Designing a Minibinder for a DUF6527 Family Protein

A phenylalanine on a loop marks one end of our binding site, and a helical stretch rich in aromatic, aliphatic and basic side chains runs toward the other. The target is a DUF6527 family protein from Alphaproteobacteria, possibly a single domain of it. All structures and outcomes here come from prediction rather than measurement.

Here is the target: MRYQLTEIERFPAQIEPGVLYYSQEFKMCAHRCACGCGDVIQLPVDNQNYRITVGAKGVTLRPSIGNWNVCDAHYYITDGGVEWMPTWSAEQVAAGRAAEDARRDNYYARKATWSKRIKLWLVSLLSWFRRG

And here is the starting binder, with 93 residues in four helices: SVDDDFKEFIRSLMEEAAQKGPGYDVDLDEILKLLKELKKEAKKNKKLKDIIEKAEKAIKKFKESGDYKYLYEIYESIKALRKLYEEAKKEKQ

Folding the sequences together gives this model.
């Protein structure tokens, strides 16, 4: 299985197999799981999350992708190819889930900040229109 | 900027949808409630009312499906609302 990078503003309605889409507008990437299950995996692209690099041999995505809630596929995308990771023990899966829980806590903290600003802005709009 | 804050919020919701999380989001519910209040103030402004209704519909569809295409519609509707608000402020200056 190979992936080619396609840069777009927004993801299409249908995610094609073998294509890694990168949305510059939202700094997100998406691809269909390498195992063939058909699941669409969406990942944030920034210095704190996933990074895309392009070499002469193709696209590289880091860190690894783990599709734990669907098919347990675990792999890197390297130079357009798929590097399959060994099957993890129950202990390794538990450690990976603990790391995911920590990322989830950070996600909720980030989300709370942005949502608070949006709500305050909406309240200011409401106040403005009520006065006029 | 509010647009940048909303982009980051949309990114976070895309992550949540990819994990097949619940379509229930407390922040979206609170945003929907505020939009409903704002719609009451928009009775004589058809353009504002139409934008708010579009945002409400997109939020409801996202909550029902988790489909990221409705997140783009939410984003576009809130961006349109901000532009209309800024225009209205300038006209009253």

Each candidate carries mutations in the binder and is compared with the current lead, initially this starting design.

We begin with Ile31Thr and Tyr85Phe, and predicted binding is essentially unchanged. Phe85 lies against the target's Leu125 and Trp128 just as tyrosine does, suggesting the hydroxyl adds little. The smaller Thr31, in helix 2, loses the target's Ile118 and only grazes Leu122. We keep the starting design.

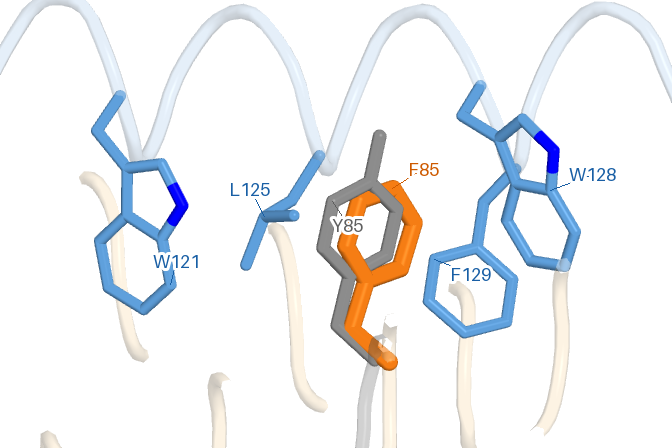
Tyr85Phe near the target's Leu125 and Trp128, with the old side chain gray, the new one orange and target residues blue. These views use one predicted model apiece and draw its polar contacts as dashes; the discussion ignores those that don't recur across predictions.

With Arg11Gln and Leu34Met, predicted affinity falls. In the current lead, Arg11 hydrogen-bonds to the target's backbone at Phe26 and Lys27 and forms a salt bridge with Asp46, which neutral glutamine cannot do. Leu34 rests on the target's Leu122 and Val123. The model cannot place this candidate reliably, so these explanations remain guesses.

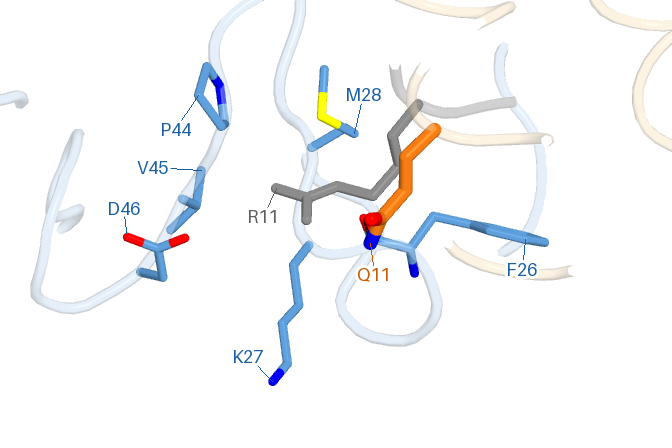
Arg11Gln beside the target's Phe26, Lys27, Met28 and Asp46.

Next come Leu81Tyr and Lys92Trp in helix 4, which are computed to be unfavorable. Leu81 fits against the target's Trp121 and Leu125, and Lys92 against Trp128. Bulkier rings may crowd these spots, although no trustworthy complex emerges to show it.

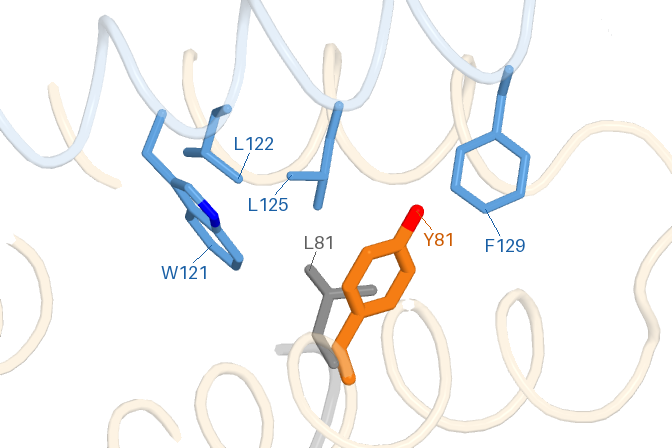
Leu81Tyr, laid onto the earlier design's pose, near the target's Trp121 and Leu125.

For Glu8Lys with Tyr72Leu, the predicted effect is negative. Glu8 normally touches the target's Trp114, while Tyr72 meets Arg10 and Phe26 and hydrogen-bonds to the Phe11 backbone. Leucine cannot supply that side-chain bond, and lysine adds positive charge near a basic helix. Either could matter, as the binding geometry is uncertain.

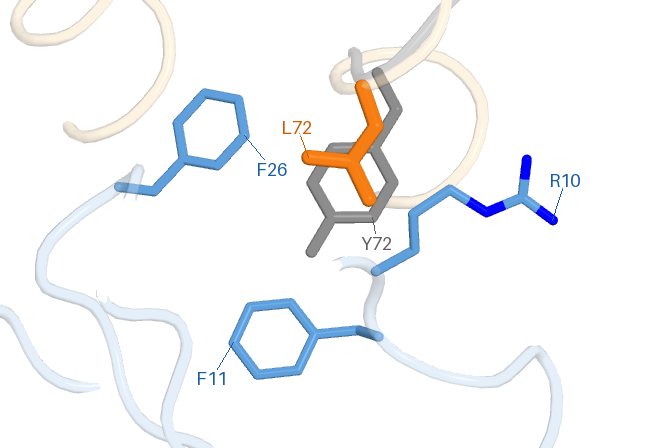
Tyr72Leu among the target's Arg10, Phe11 and Phe26.

Lys7Asn and Tyr68Gln make the binder far less likely to bind, by the model. The original lysine lies along the target's Phe26, and the tyrosine contacts Phe11 and Gln42 while hydrogen-bonding to the Pro12 backbone. Smaller replacements plausibly leave these surfaces uncovered, though no dependable arrangement is found.

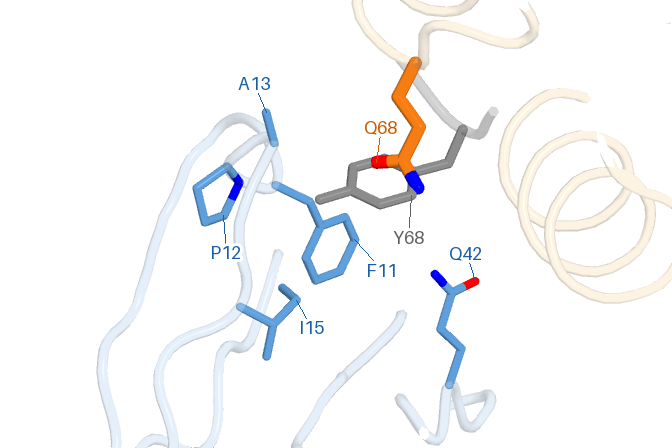
Tyr68Gln near the target's Phe11, Pro12 and Gln42.

Now take Ser12Ala and Glu15Leu in helix 1, where predicted binding is stronger. Leu15 gives up a salt bridge with the target's Arg110, keeps Pro44 and Tyr107, and adds Met28, a largely nonpolar patch that should suit leucine. Ala12 still meets the target's Tyr107 and Lys111. Its backbone hydrogen bond to Tyr107 disappears, but the binder's Arg11 gains a bond to that tyrosine. The pair shares the credit, and this becomes the current lead.

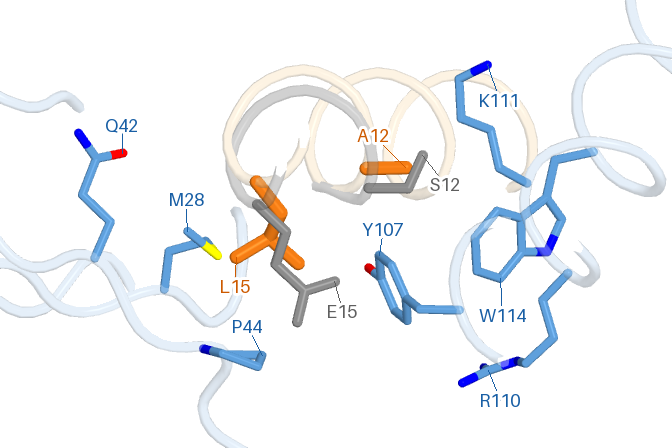
Glu15Leu and Ser12Ala near the target's Met28, Pro44, Tyr107 and Lys111.

Glu8Trp with Phe9Pro is computed to be strongly unfavorable. Neither new residue holds a steady contact, whereas Glu8 touches the target's Trp114 and Phe9 spans Lys111, Ser115 and Ile118. Proline removes the ring and probably distorts helix 1. Consistent with that, the binder's Arg11 loses its bond to the target's Phe26 backbone.

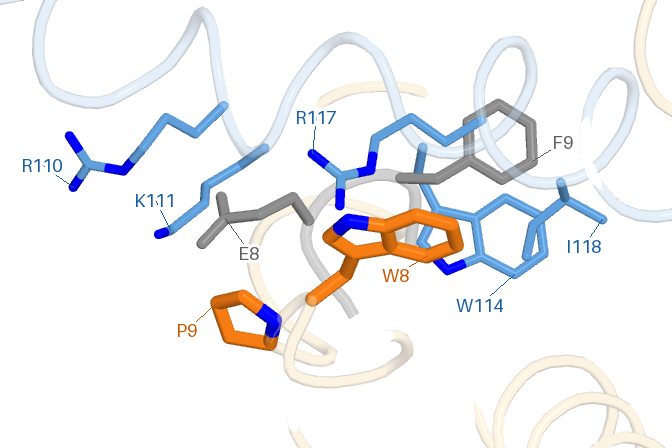
Phe9Pro and Glu8Trp near the target's Lys111, Trp114 and Ile118, with the old binder laid onto the new pose.

When we introduce Val2Ile and Gly21Lys, predicted affinity rises. Isoleucine keeps valine's contact with the target's Trp121 and also reaches Ile118. Lys21, in a loop where glycine makes no lasting contact, leans on the target's Tyr108. Extra buried surface at either position could explain the gain, and both mutations join the current lead.

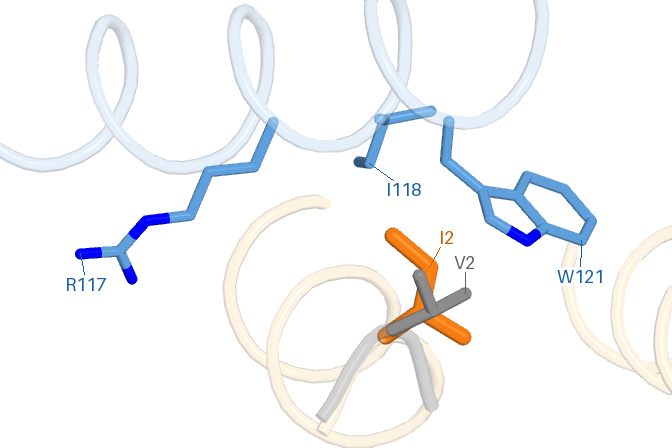
Val2Ile beside the target's Arg117, Ile118 and Trp121.

Phe6Gln and Phe9Gln leave predicted binding much weaker. Both phenylalanines normally press on the target's Ile118, and polar amides are poor substitutes against a hydrocarbon side chain. That is a likely reason, but the model settles on no convincing complex.

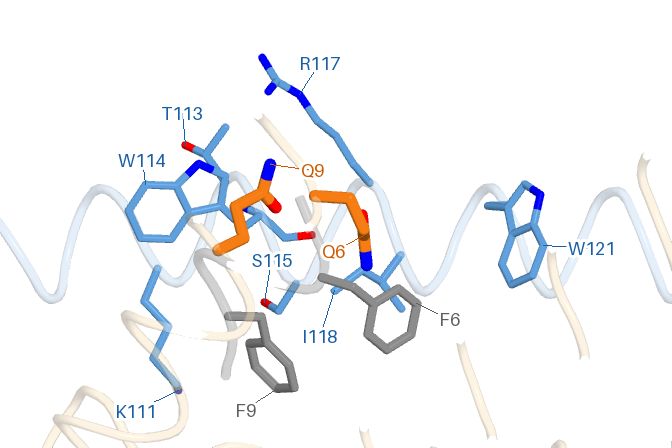
Phe9Gln and Phe6Gln, laid onto the earlier design's pose, near the target's Lys111, Ser115 and Ile118.

The predicted effect of Ala18Ser and Glu41Val is about neutral. Ser18 adds a hydrogen bond to the target's Gln42 backbone. Val41, in helix 2, stays against the target's Phe129 and Arg130 but forfeits the salt bridge to that arginine. Gain and loss may cancel, and the current lead stands.

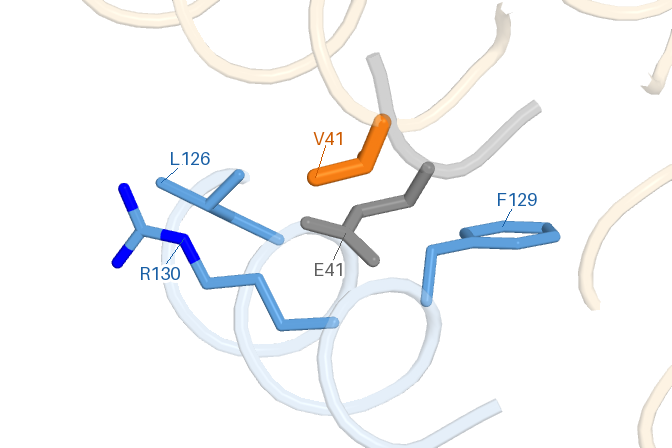
Glu41Val near the target's Leu126, Phe129 and Arg130.

With Asp5Glu and Ile10Trp, predicted affinity falls sharply. Glu5 preserves the salt bridge to the target's Arg117 but leaves Trp114. Trp10, despite its size, scarcely reaches the target's Phe26, which isoleucine meets well, and the binder's Lys7 loses that ring too. Tryptophan may simply fit badly, though its role is not isolated.

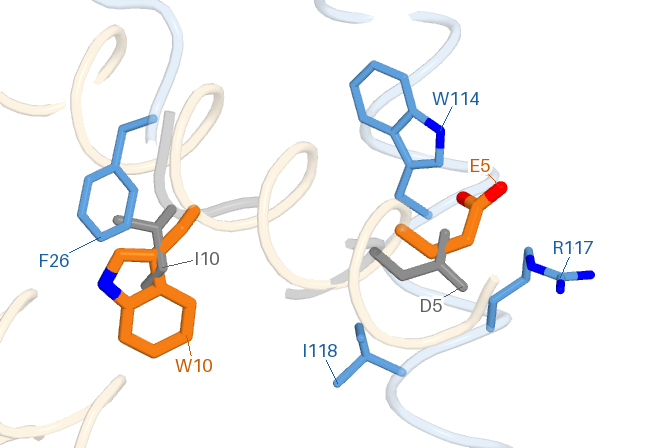
Asp5Glu and Ile10Trp with the target's Phe26, Trp114 and Arg117.

Glu16Gln and Asp27Glu are computed to be favorable. Gln16 stays on the target's Tyr108 but releases Lys111. Glu27, in helix 2, keeps its salt bridge to the target's Lys111 while losing the one to Lys119 and a hydrogen bond to Ser115. Elsewhere, the binder's Met14 gains the target's Phe11, and Leu15 trades Met28 for Arg104. These contacts do not clearly explain the improvement, but the candidate becomes the current lead.

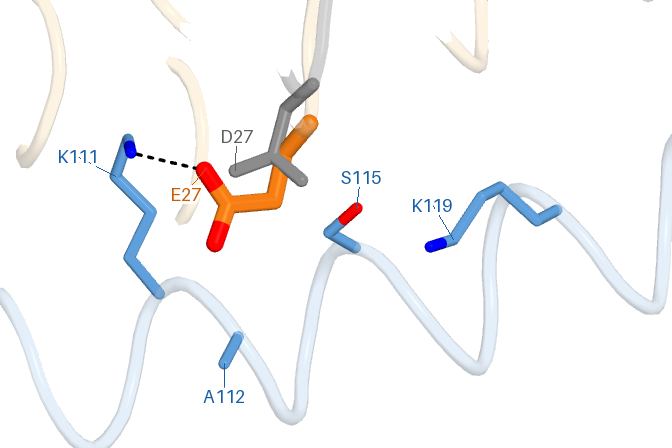
Asp27Glu beside the target's Lys111, Ser115 and Lys119.

For Ala12Gln and Lys92Thr, predicted binding is weaker. Thr92 still touches the target's Trp128. Gln12 meets the target's Trp114 instead of Lys111, and the binder's Phe9 loses Lys111 and Ser115, so the longer side chain may be nudging helix 1 aside.

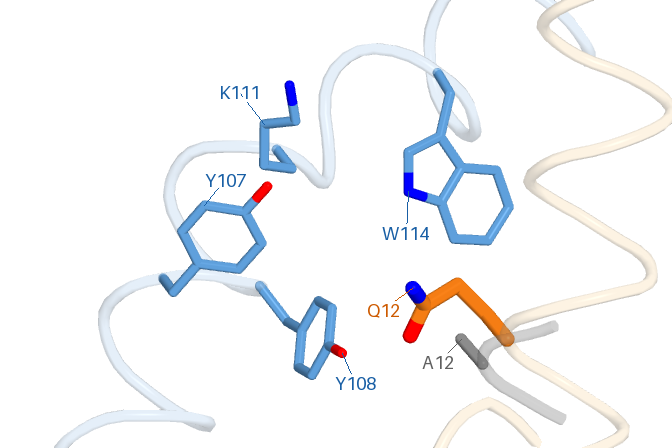
Ala12Gln near the target's Tyr107, Lys111 and Trp114.

Tyr72Gln with Lys89Ile has a negative predicted effect. Ile89 retains the contact with the target's Trp128. Gln72 still hydrogen-bonds to the target's Phe11 backbone, yet no longer touches Phe26. Together with the earlier leucine, this hints that tyrosine's value lies in offering both a ring and a hydrogen bond.

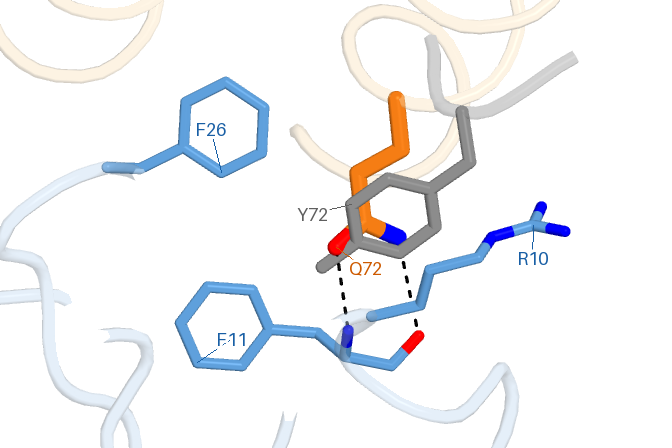
Tyr72Gln among the target's Arg10, Phe11 and Phe26.

A binder carrying Ala12Gly and Leu48Phe is less likely to bind, by the model. Phe48, in helix 3, adds the target's Trp128 to its Phe129 contact, while Gly12 almost loses Lys111. Glycine also tends to loosen helices, so position 12 may prefer a side chain that is small but present.

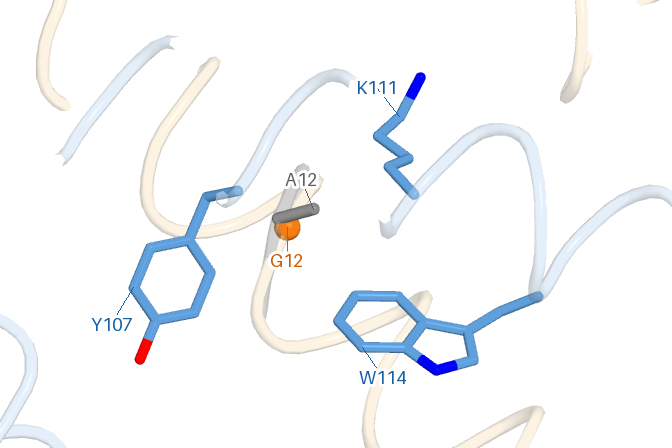
Ala12Gly near the target's Tyr107, Lys111 and Trp114.

Glu37Leu and Glu76Arg lower predicted affinity greatly. Leu37 remains on the target's Leu126 but loses the salt bridge to Arg130. Arg76 replaces a salt bridge to the target's Arg10 with a nearby like charge. Lost attraction and added repulsion probably act together.

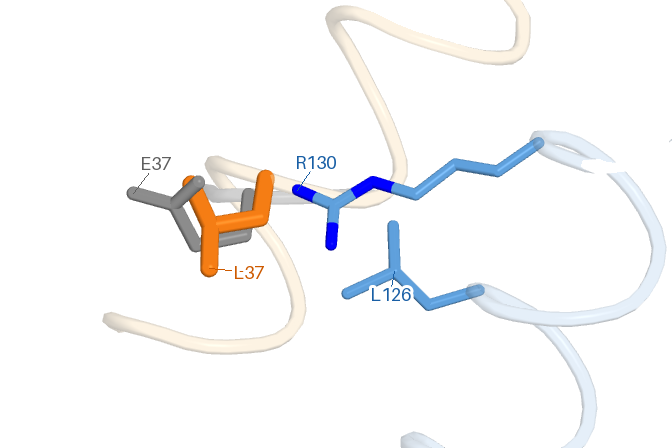
Glu37Leu beside the target's Leu126 and Arg130.

The best design overall therefore combines Val2Ile, Ser12Ala, Glu15Leu, Glu16Gln, Gly21Lys and Asp27Glu. Its predicted binding is far stronger than that of the start, and its interface is modelled with confidence.

Here is its sequence: SIDDDFKEFIRALMLQAAQKKPGYDVELDEILKLLKELKKEAKKNKKLKDIIEKAEKAIKKFKESGDYKYLYEIYESIKALRKLYEEAKKEKQ

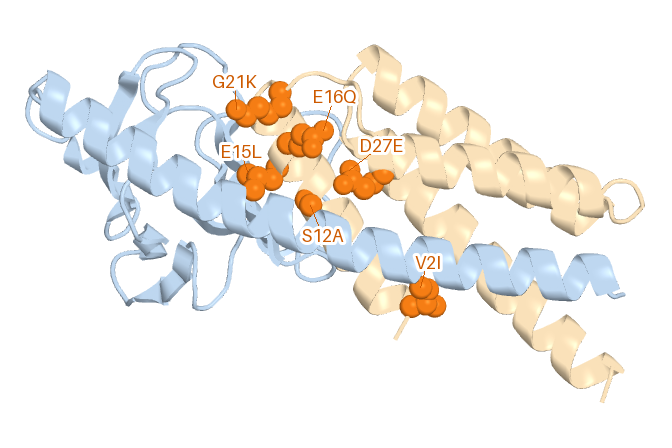
The whole final complex, with the target pale blue, the binder pale orange and side chains that differ from the start as orange spheres.

So what does this target want? Since the mutations come in pairs, these preferences are inferences. Along its helical stretch, the predictions favor nonpolar cover: the binder's Ile2, Phe6 and Phe9 on the target's Ile118, leucines 34, 38 and 81 against the target's Trp121 to Phe129, and an aromatic at binder position 85. Near the target's Tyr107, they favor alanine at binder position 12 and leucine at 15.

On the target's loops, they favor the binder's Tyr68 and Tyr72 for rings and bonds to backbone, Ile10 against the target's Phe26, and Arg11 paired with the target's Asp46. Acids at binder positions 27, 37 and 76 answer the target's Lys111, Arg130 and Arg10, though not every salt bridge seems necessary.

The predictions argue against proline or glycine in the contact face of helix 1, polar replacements for its phenylalanines, extra bulk at binder positions 10, 12 and 81, and a positive charge facing the target's Arg10.